Side-chain replacements in a minibinder against a fumarylacetoacetase-like protein

The target was a fumarylacetoacetase-like C-terminal domain-containing protein from Nitrososphaerota.

Target sequence: MRRDTHPSSINKGGPTTPLSRMRVARFKCSNGTGYGFVMGEEIVPAEGLGLDLPHDLFELISSERLMDENFRSELERAVGSHRGGLRETDVRLLSPIPRPGKLICLGKNYFEHVQESGSRPPEGLVIFMKPATAVTGPYDEILYPSVTSQLDYEGELAVVLGKRCKGTSMDEAMETVLGYMVMNDVSARDLQFRDGQWTRGKGCDTFAPTGPYITMASEVPDPHELRLRTWVNGELRQDSNTGKMIRRIPEVISILSQGMTLEPGDIIATGTPGGVGYYWRPEPRLLKVGDRVRVQVEKIGAIENIVSRGP

Starting binder: MSSKGMTPAQVSIMLRYLVVMLKFAKSEEEKAEAKRQIGELADGGDRKLIKYFFKMFGISEEDQREVLALIRS

The two are predicted to dock like this:
């Protein structure tokens, strides 16, 4: 039996109640596409909250208002006092950011993945980019394109930027983070290794499933202690921890921002741990049409995508 | 593992890799091996970089003391 609840929100030392974690969802329902704020199993639509919210989530993100503490407090109060909402099961969740300005991905950023590939940790930051057309939703299909016979999965924690920044120090880097998503860095291994540059092998349509929502950074005090798991058809293939990142999020943001402007809504996929299909032993265990791939990151959520034949 | 022939950047990334190995070692044997390799790589080197990675990755005080004892400079 619990003794009591505080009558006021001023007390900072008391225990927290079980949480509604602030998360932002983009969704499709019978009335079209919208976005809203997740409260338990319901989504409070942005439409009707009365905070001069734009109709498009990317516009809200680009405005940087979600990074303003006063606006966040007003938003949280409005969401908390709202009556009714959409049940999450009554909508189709979409990628929160269907067309990021940049989708920057790290290669060889996990201890285990470096080991399984037989390589040494790279001296510099290994990056590649996925075109925006690769992005698909948390429960959409991964299309197996005719140009590859070596389709593979890579479960990743993705960072969503909330502020425009350039020349950002490591100490300031986390202030630029809006929140996190799960991503599957889908890969065509034959194209990736034959080409020597990874954009085509990483960049086919549907090769960046993202979601299921943006979990706000305030809800994830330490993004480097999260369990990350990937299943294929219920078989566990990756089971690791974001603490195994060789280069952590603040350093990555700082390095990238020295030469390029990072913008609100940009996505940084932070790398994959060991257990990708290509390096599976005793033999590769690549994806096939019909496979169901689930990627879960602790506190962030899970995405689940079925592989279908593409053109 | 020795730092002979390595650039400062190569030493730095290898030390970071080994500290992650230490943090997530699954057995006492793996833990001891990670400590030994850190000690060899950092022998005679600047302890500030190693302590920075220990703090970054949350290495226990006991493990830190054991590794630093292997590094006499």
């Amino acid at each position: 039996m619990r003794r009591d609840t505080h009558p006021s929100s001023i007390n900072k030392g008391g225990p927290t109640t079980p949480l509604s974690r602030m998360r932002v969802a983009r969704f499709k329902c019978s009335n079209g596409t919208g976005y809203g704020f997740v409260m338990g199993e319901e989504i409070v639509p942005a439409e009707g909250l009365g905070l001069d919210l734009p109709h498009d989530l990317f516009e809200l993100i680009s405005s940087e208002r979600l990074m303003d503490e006063n606006f966040r407090s007003e938003l949280e109060r409005a969401v908390g006092s709202h009556r009714g909402g959409l049940r999450e099961t009554d909508v189709r969740l979409l990628s929160p950011i269907p067309r990021p300005g940049k989708l920057i991905c790290l290669g060889k950023n996990y201890f285990e993945h470096v080991q399984e590939s037989g390589s040494r940790p790279p001296e510099g930051l290994v990056i590649f980019m996925k075109p925006a057309t690769a992005v698909t939703g948390p429960y959409d299909e991964i299309l197996y394109p005719s140009v590859t016979s070596q389709l593979d999965y890579e479960g990743e924690l993705a960072v969503v930027l909330g502020k425009r920044c350039k020349g950002t120090s490591m100490d300031e880097a986390m202030e630029t983070v809006l929140g996190y998503m799960v991503m599957n860095d889908v890969s065509a291994r034959d194209l990736q290794f034959r080409d020597g540059q990874w954009t085509r092998g990483k960049g086919c349509d549907t090769f960046a499933p993202t979601g299921p929502y943006i979990t706000m950074a305030s809800e994830v005090p330490d993004p480097h202690e999260l369990r990350l798991r990937t299943w294929v058809n219920g078989e566990l293939r990756q089971d690791s921890n974001t603490g195994k990142m060789i280069r952590r999020i603040p350093e990555v943001i700082s390095i990238l921002s020295q030469g390029m402007t990072l913008e609100p809504g940009d996505i940084i996929a932070t790398g994959t741990p060991g257990g990708v299909g290509y390096y599976w032993r005793p033999e590769p265990r690549l994806l096939k049409v019909g496979d169901r791939v689930r990627v879960q990151v602790e506190k962030i959520g899970a995405i689940e995508n079925i592989v279908s034949r593409g053109p | 593992m020795s730092s002979k022939g390595m650039t400062p950047a190569q030493v730095s990334i290898m030390l970071r890799y080994l500290v992650v190995m230490l943090k997530f070692a699954k057995s006492e044997e793996e833990k001891a091996e990670a400590k030994r390799q850190i000690g060899e790589l950092a022998d005679g080197g600047d302890r500030k970089l190693i302590k920075y990675f220990f703090k970054m990755f949350g290495i226990s005080e006991e493990d830190q003391r054991e590794v630093l004892a292997l590094i006499r400079s």

All structures and binding outcomes here were computed, and none was measured.

Round 1. The binder's methionine 14 was changed to leucine, methionine 56 to glutamine and phenylalanine 57 to leucine. Met14 had rested on target Pro121 and the other two on Arg248, with Met56 adding a backbone hydrogen bond. The replacements were predicted to destabilize the complex relative to the starting design, the initial reference. That bond vanished and Leu57 only grazed target Gly243, suggesting a looser hold on Arg248.

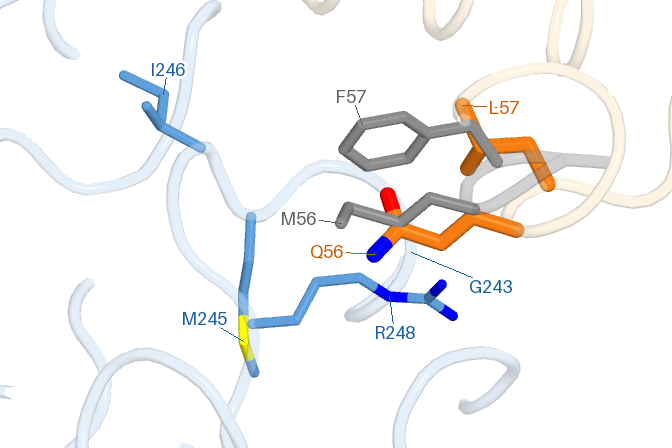
Phenylalanine 57 to leucine and methionine 56 to glutamine near target Ile246 and Arg248, with old side chains gray, new ones orange and target residues blue. Throughout, dashed lines are the polar contacts of just the one model drawn; only those that persist from model to model count as bonds in the text.

Round 2. Isoleucine 13 went to methionine, tyrosine 17 to histidine and phenylalanine 57 to methionine. Ile13 had touched target Ile246; Tyr17, Phe111, Val114 and Pro121; and Phe57, Arg248. Predicted affinity fell sharply, and no reliable pose emerged. Histidine may have covered Tyr17's nonpolar patch poorly.

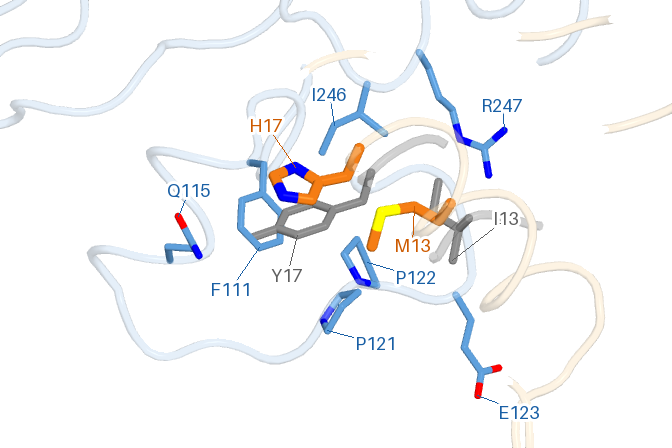
Isoleucine 13 to methionine and tyrosine 17 to histidine near target Phe111, Pro121 and Ile246.

Round 3. Isoleucine 13 became leucine, arginine 16 lysine and phenylalanine 24 tyrosine. Ile13 and Arg16 had both leaned on target Ile246. Arg16 had also hydrogen-bonded to its backbone and formed a salt bridge with Glu251, while Phe24 lay against Gly243 and Lys244. Computed binding moved downward. In a shifted pose, Tyr24 hydrogen-bonded to target Glu225, but Lys16 lacked the salt bridge and Tyr17 left Val114 and Pro121. The lost packing plausibly outweighed the new bonds.

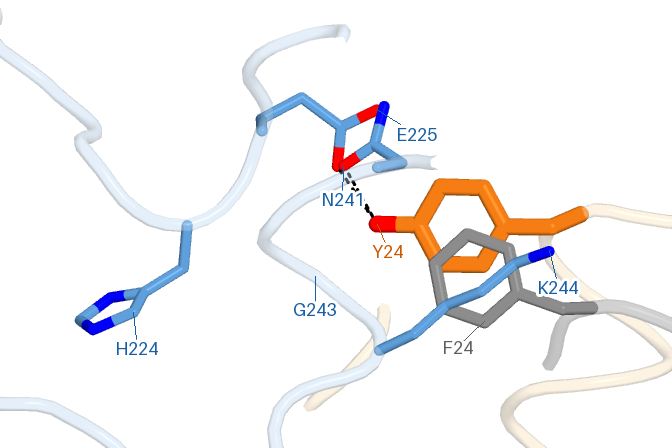
Phenylalanine 24 to tyrosine near target Glu225, Gly243 and Lys244.

Round 4. This round changed arginine 16 to alanine, tyrosine 17 to asparagine and phenylalanine 57 to tyrosine, at residues facing target Ile246, Phe111 and Arg248, respectively. The modelled binder was severely impaired and could not be placed with confidence. Shrinking two neighbouring contact residues probably removed too much interface.

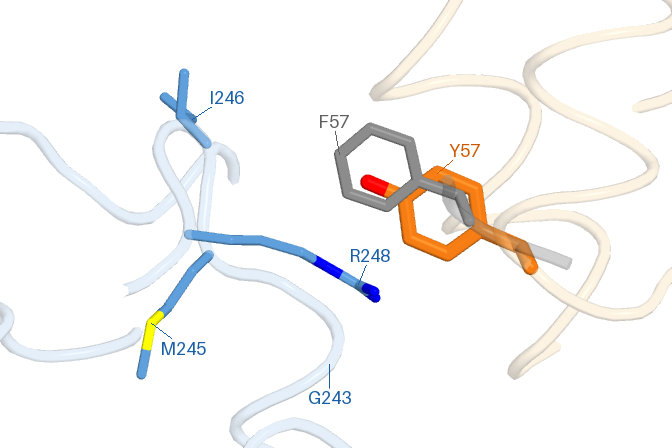
Phenylalanine 57 to tyrosine near target Ile246 and Arg248.

Round 5. The replacements were alanine 9 to asparagine, arginine 16 to aspartate and tyrosine 52 to valine. Ala9 had met target Glu123, Arg16 had paired with Glu251, and Tyr52 had brushed Met170. The computed verdict was a large loss, with no dependable pose. Aspartate may have been repelled by Glu251, though its effect was not isolated.

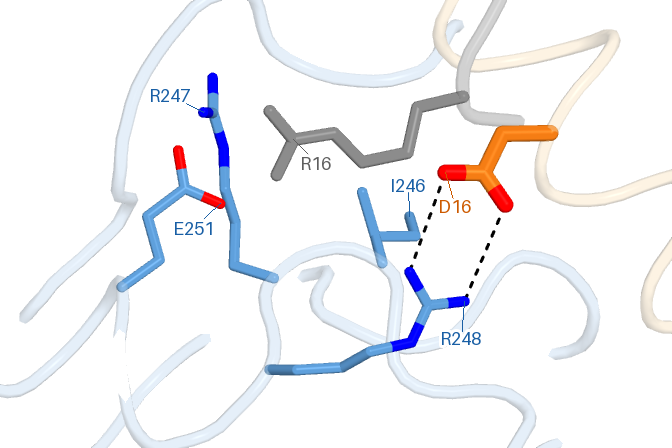
Arginine 16 to aspartate near target Arg247 and Glu251.

Round 6. Arginine 16, which engaged target Ile246 and Glu251, went to histidine, and phenylalanine 24, beside Gly243 and Lys244, to isoleucine. Affinity was estimated to be far below the reference's, and placement was uncertain. Branched isoleucine may have been a poor substitute for a flat ring against that shallow stretch.

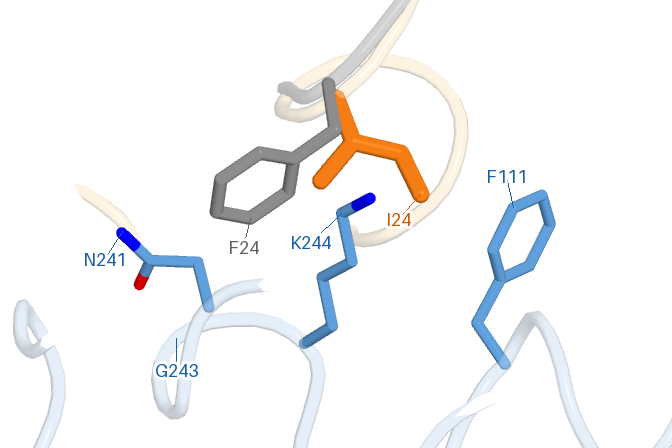
Phenylalanine 24 to isoleucine, overlaid on the reference pose, near target Gly243 and Lys244.

Round 7. With the same contacts at stake, arginine 16 became lysine and phenylalanine 24 leucine. The pair was predicted to destabilize the complex greatly, leaving no credible pose. Lys16 had been part of a milder loss alongside Tyr24, again hinting that position 24 suited a ring.

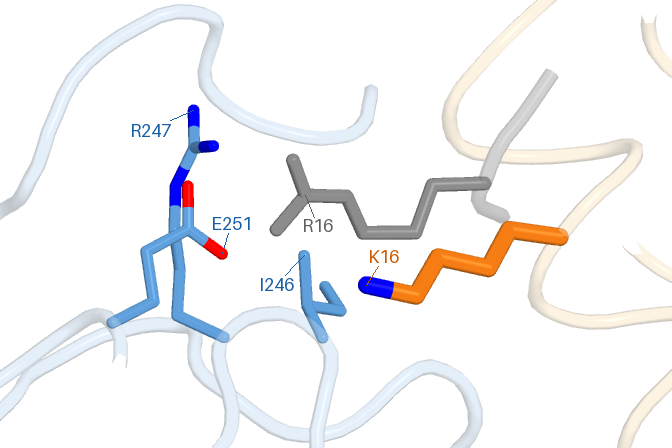
Arginine 16 to lysine near target Ile246 and Glu251.

Round 8. Threonine 7 was changed to isoleucine, arginine 16 to histidine and phenylalanine 57 to valine. Thr7 had skimmed target Glu123, Arg16 had held Ile246 and Glu251, and Phe57 had covered Arg248. Incorporating these was expected to leave affinity about the same, and the reference stayed. The binder shifted, with His16 keeping the Ile246 backbone bond and reaching Phe111, and binder Lys23 pairing with target Glu225. These contacts may have offset the lost Glu251 bridge. Neither Arg16 nor Phe57 appeared indispensable, and round 6 now seemed more likely to reflect Ile24.

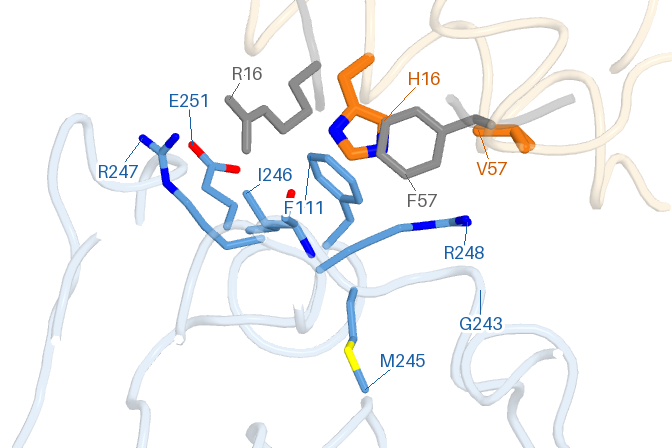
Arginine 16 to histidine and phenylalanine 57 to valine near target Phe111, Ile246 and Arg248.

Round 9. Alanine 9 went to glutamate, methionine 14 to tyrosine and valine 20 to leucine. Ala9 had touched target Glu123; Met14, Pro121; and Val20, Phe111 and Lys244. Predicted binding moved upward, and this variant became the reference. Glu9 formed a salt bridge with target Arg247, Tyr14 kept Pro121 while hydrogen-bonding to Arg120, and the longer Leu20 additionally reached Ile246. Charge pairing and fuller nonpolar packing could both have helped.

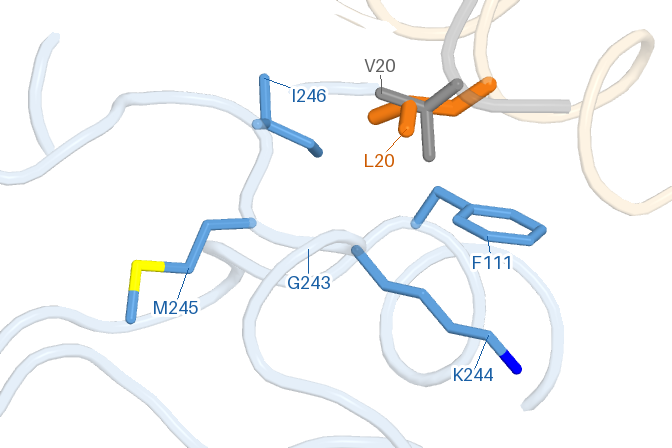
Valine 20 to leucine near target Phe111, Lys244 and Ile246.

Round 10. Glutamate 9 became leucine, leucine 20 histidine and phenylalanine 57 tyrosine. Glu9 had paired with target Arg247, Leu20 had sat among Phe111, Lys244 and Ile246, and Phe57 had lain on Arg248. Carrying these, the binder was heavily impaired in predicted binding and lacked a trustworthy pose. Removing a charge pair while putting a polar ring into a greasy site was a likely cause.

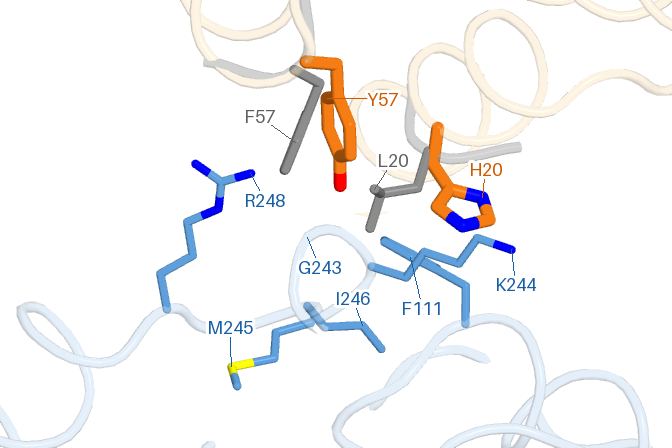
Leucine 20 to histidine and phenylalanine 57 to tyrosine near target Phe111, Ile246 and Arg248.

Round 11. The replacements were arginine 16 to glycine, phenylalanine 24 to glutamine and phenylalanine 57 to tyrosine. Arg16 had engaged target Ile246 and Glu251; Phe24, now Phe111 and Lys244; and Phe57, Arg248. The modelled result was a large loss, without a convincing pose. Glycine may have weakened the first helix, and position 24 again lacked a ring.

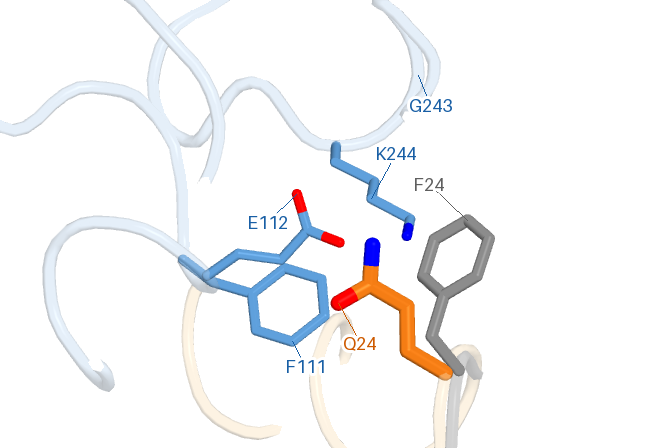
Phenylalanine 24 to glutamine, overlaid on the reference pose, near target Phe111 and Lys244.

Round 12. Isoleucine 13 went to valine, tyrosine 14 to lysine and phenylalanine 57 to aspartate. Ile13 had contacted target Ile246 and Arg247; Tyr14, Arg120 and Pro121; and Phe57, Arg248. Estimated affinity was lower than the reference's. Val13 moved to target Pro122, Lys14 found no lasting partner, and Arg16 lost Glu251. Asp57 gained a salt bridge with Arg248, apparently too little to compensate.

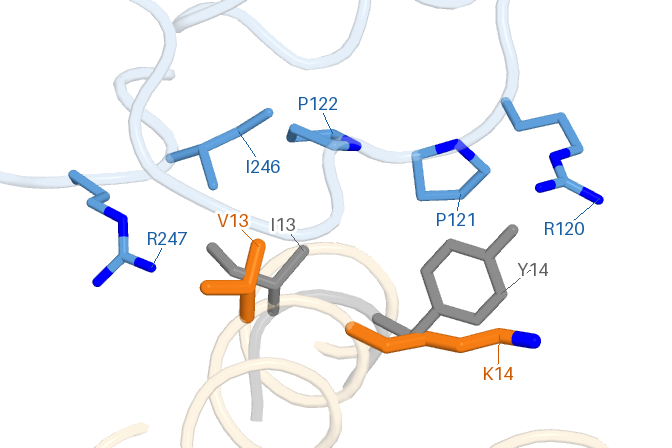
Isoleucine 13 to valine and tyrosine 14 to lysine near target Arg120, Pro121 and Ile246.

Round 13. In the binder's loops, methionine 1 was changed to proline and glycine 45 to valine. Met1 had rested on target Arg120, whereas Gly45 had no regular partner. The pair was predicted to stabilize the complex and was carried into the reference. Neither new residue consistently touched the target, so contacts did not explain the gain.

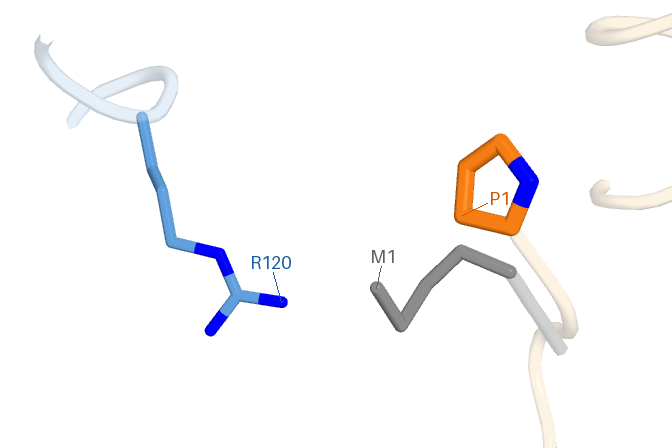
Methionine 1 to proline near target Arg120.

Round 14. Valine 19 became isoleucine, phenylalanine 24 tyrosine and isoleucine 59 leucine. Only Phe24 had steadily touched the target, at Phe111 and Lys244. Incorporating these was expected to boost affinity, and they were kept. Tyr24 preserved the ring's contacts, and Met56 regained its backbone bond to target Arg248. Since Tyr24 had also featured in round 3's loss, subtle repacking by the other two may have contributed.

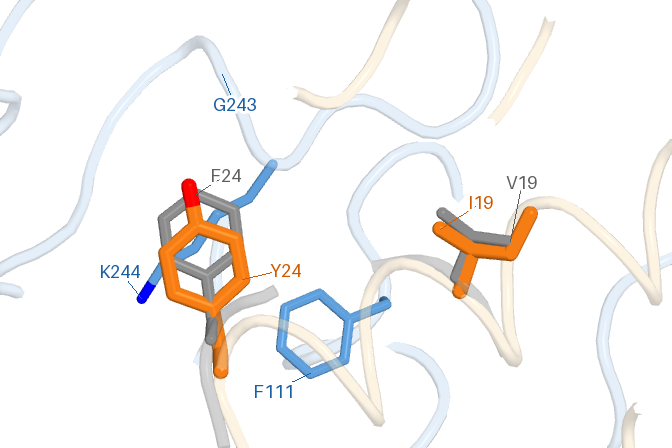
Phenylalanine 24 to tyrosine and valine 19 to isoleucine, with target Phe111 and Lys244.

The best design combined rounds 9, 13 and 14. It was predicted to bind far better than the start, with a confidently modelled interface.

Final binder: PSSKGMTPEQVSIYLRYLILMLKYAKSEEEKAEAKRQIGELADGVDRKLIKYFFKMFGLSEEDQREVLALIRS

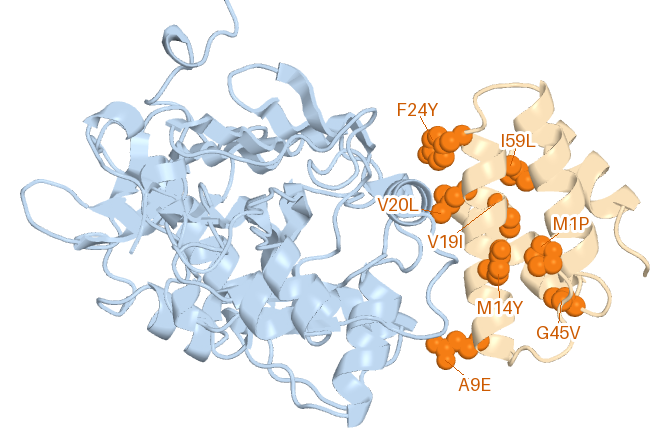
The final complex, with the target pale blue, the binder pale orange and side chains that differ from the start as orange spheres.

The predictions favored a first helix presenting bulky, largely nonpolar side chains: Ile13 and Leu20 at target Ile246, Tyr14 and Tyr17 at Pro121, and Tyr17, Leu20 and an aromatic residue 24 at Phe111. They also favored an acid at binder position 9 for target Arg247, and Arg16 for Glu251 and the Ile246 backbone, although histidine was tolerated there in one combination. On the third helix, Met56 and Phe57 suited target Arg248. Because replacements always came in groups, individual preferences remained inferences. The predictions argued against small or acidic residues at 16, smaller polar residues at 17, histidine at 20, losing the ring at 24, and trading established packing for a lone salt bridge.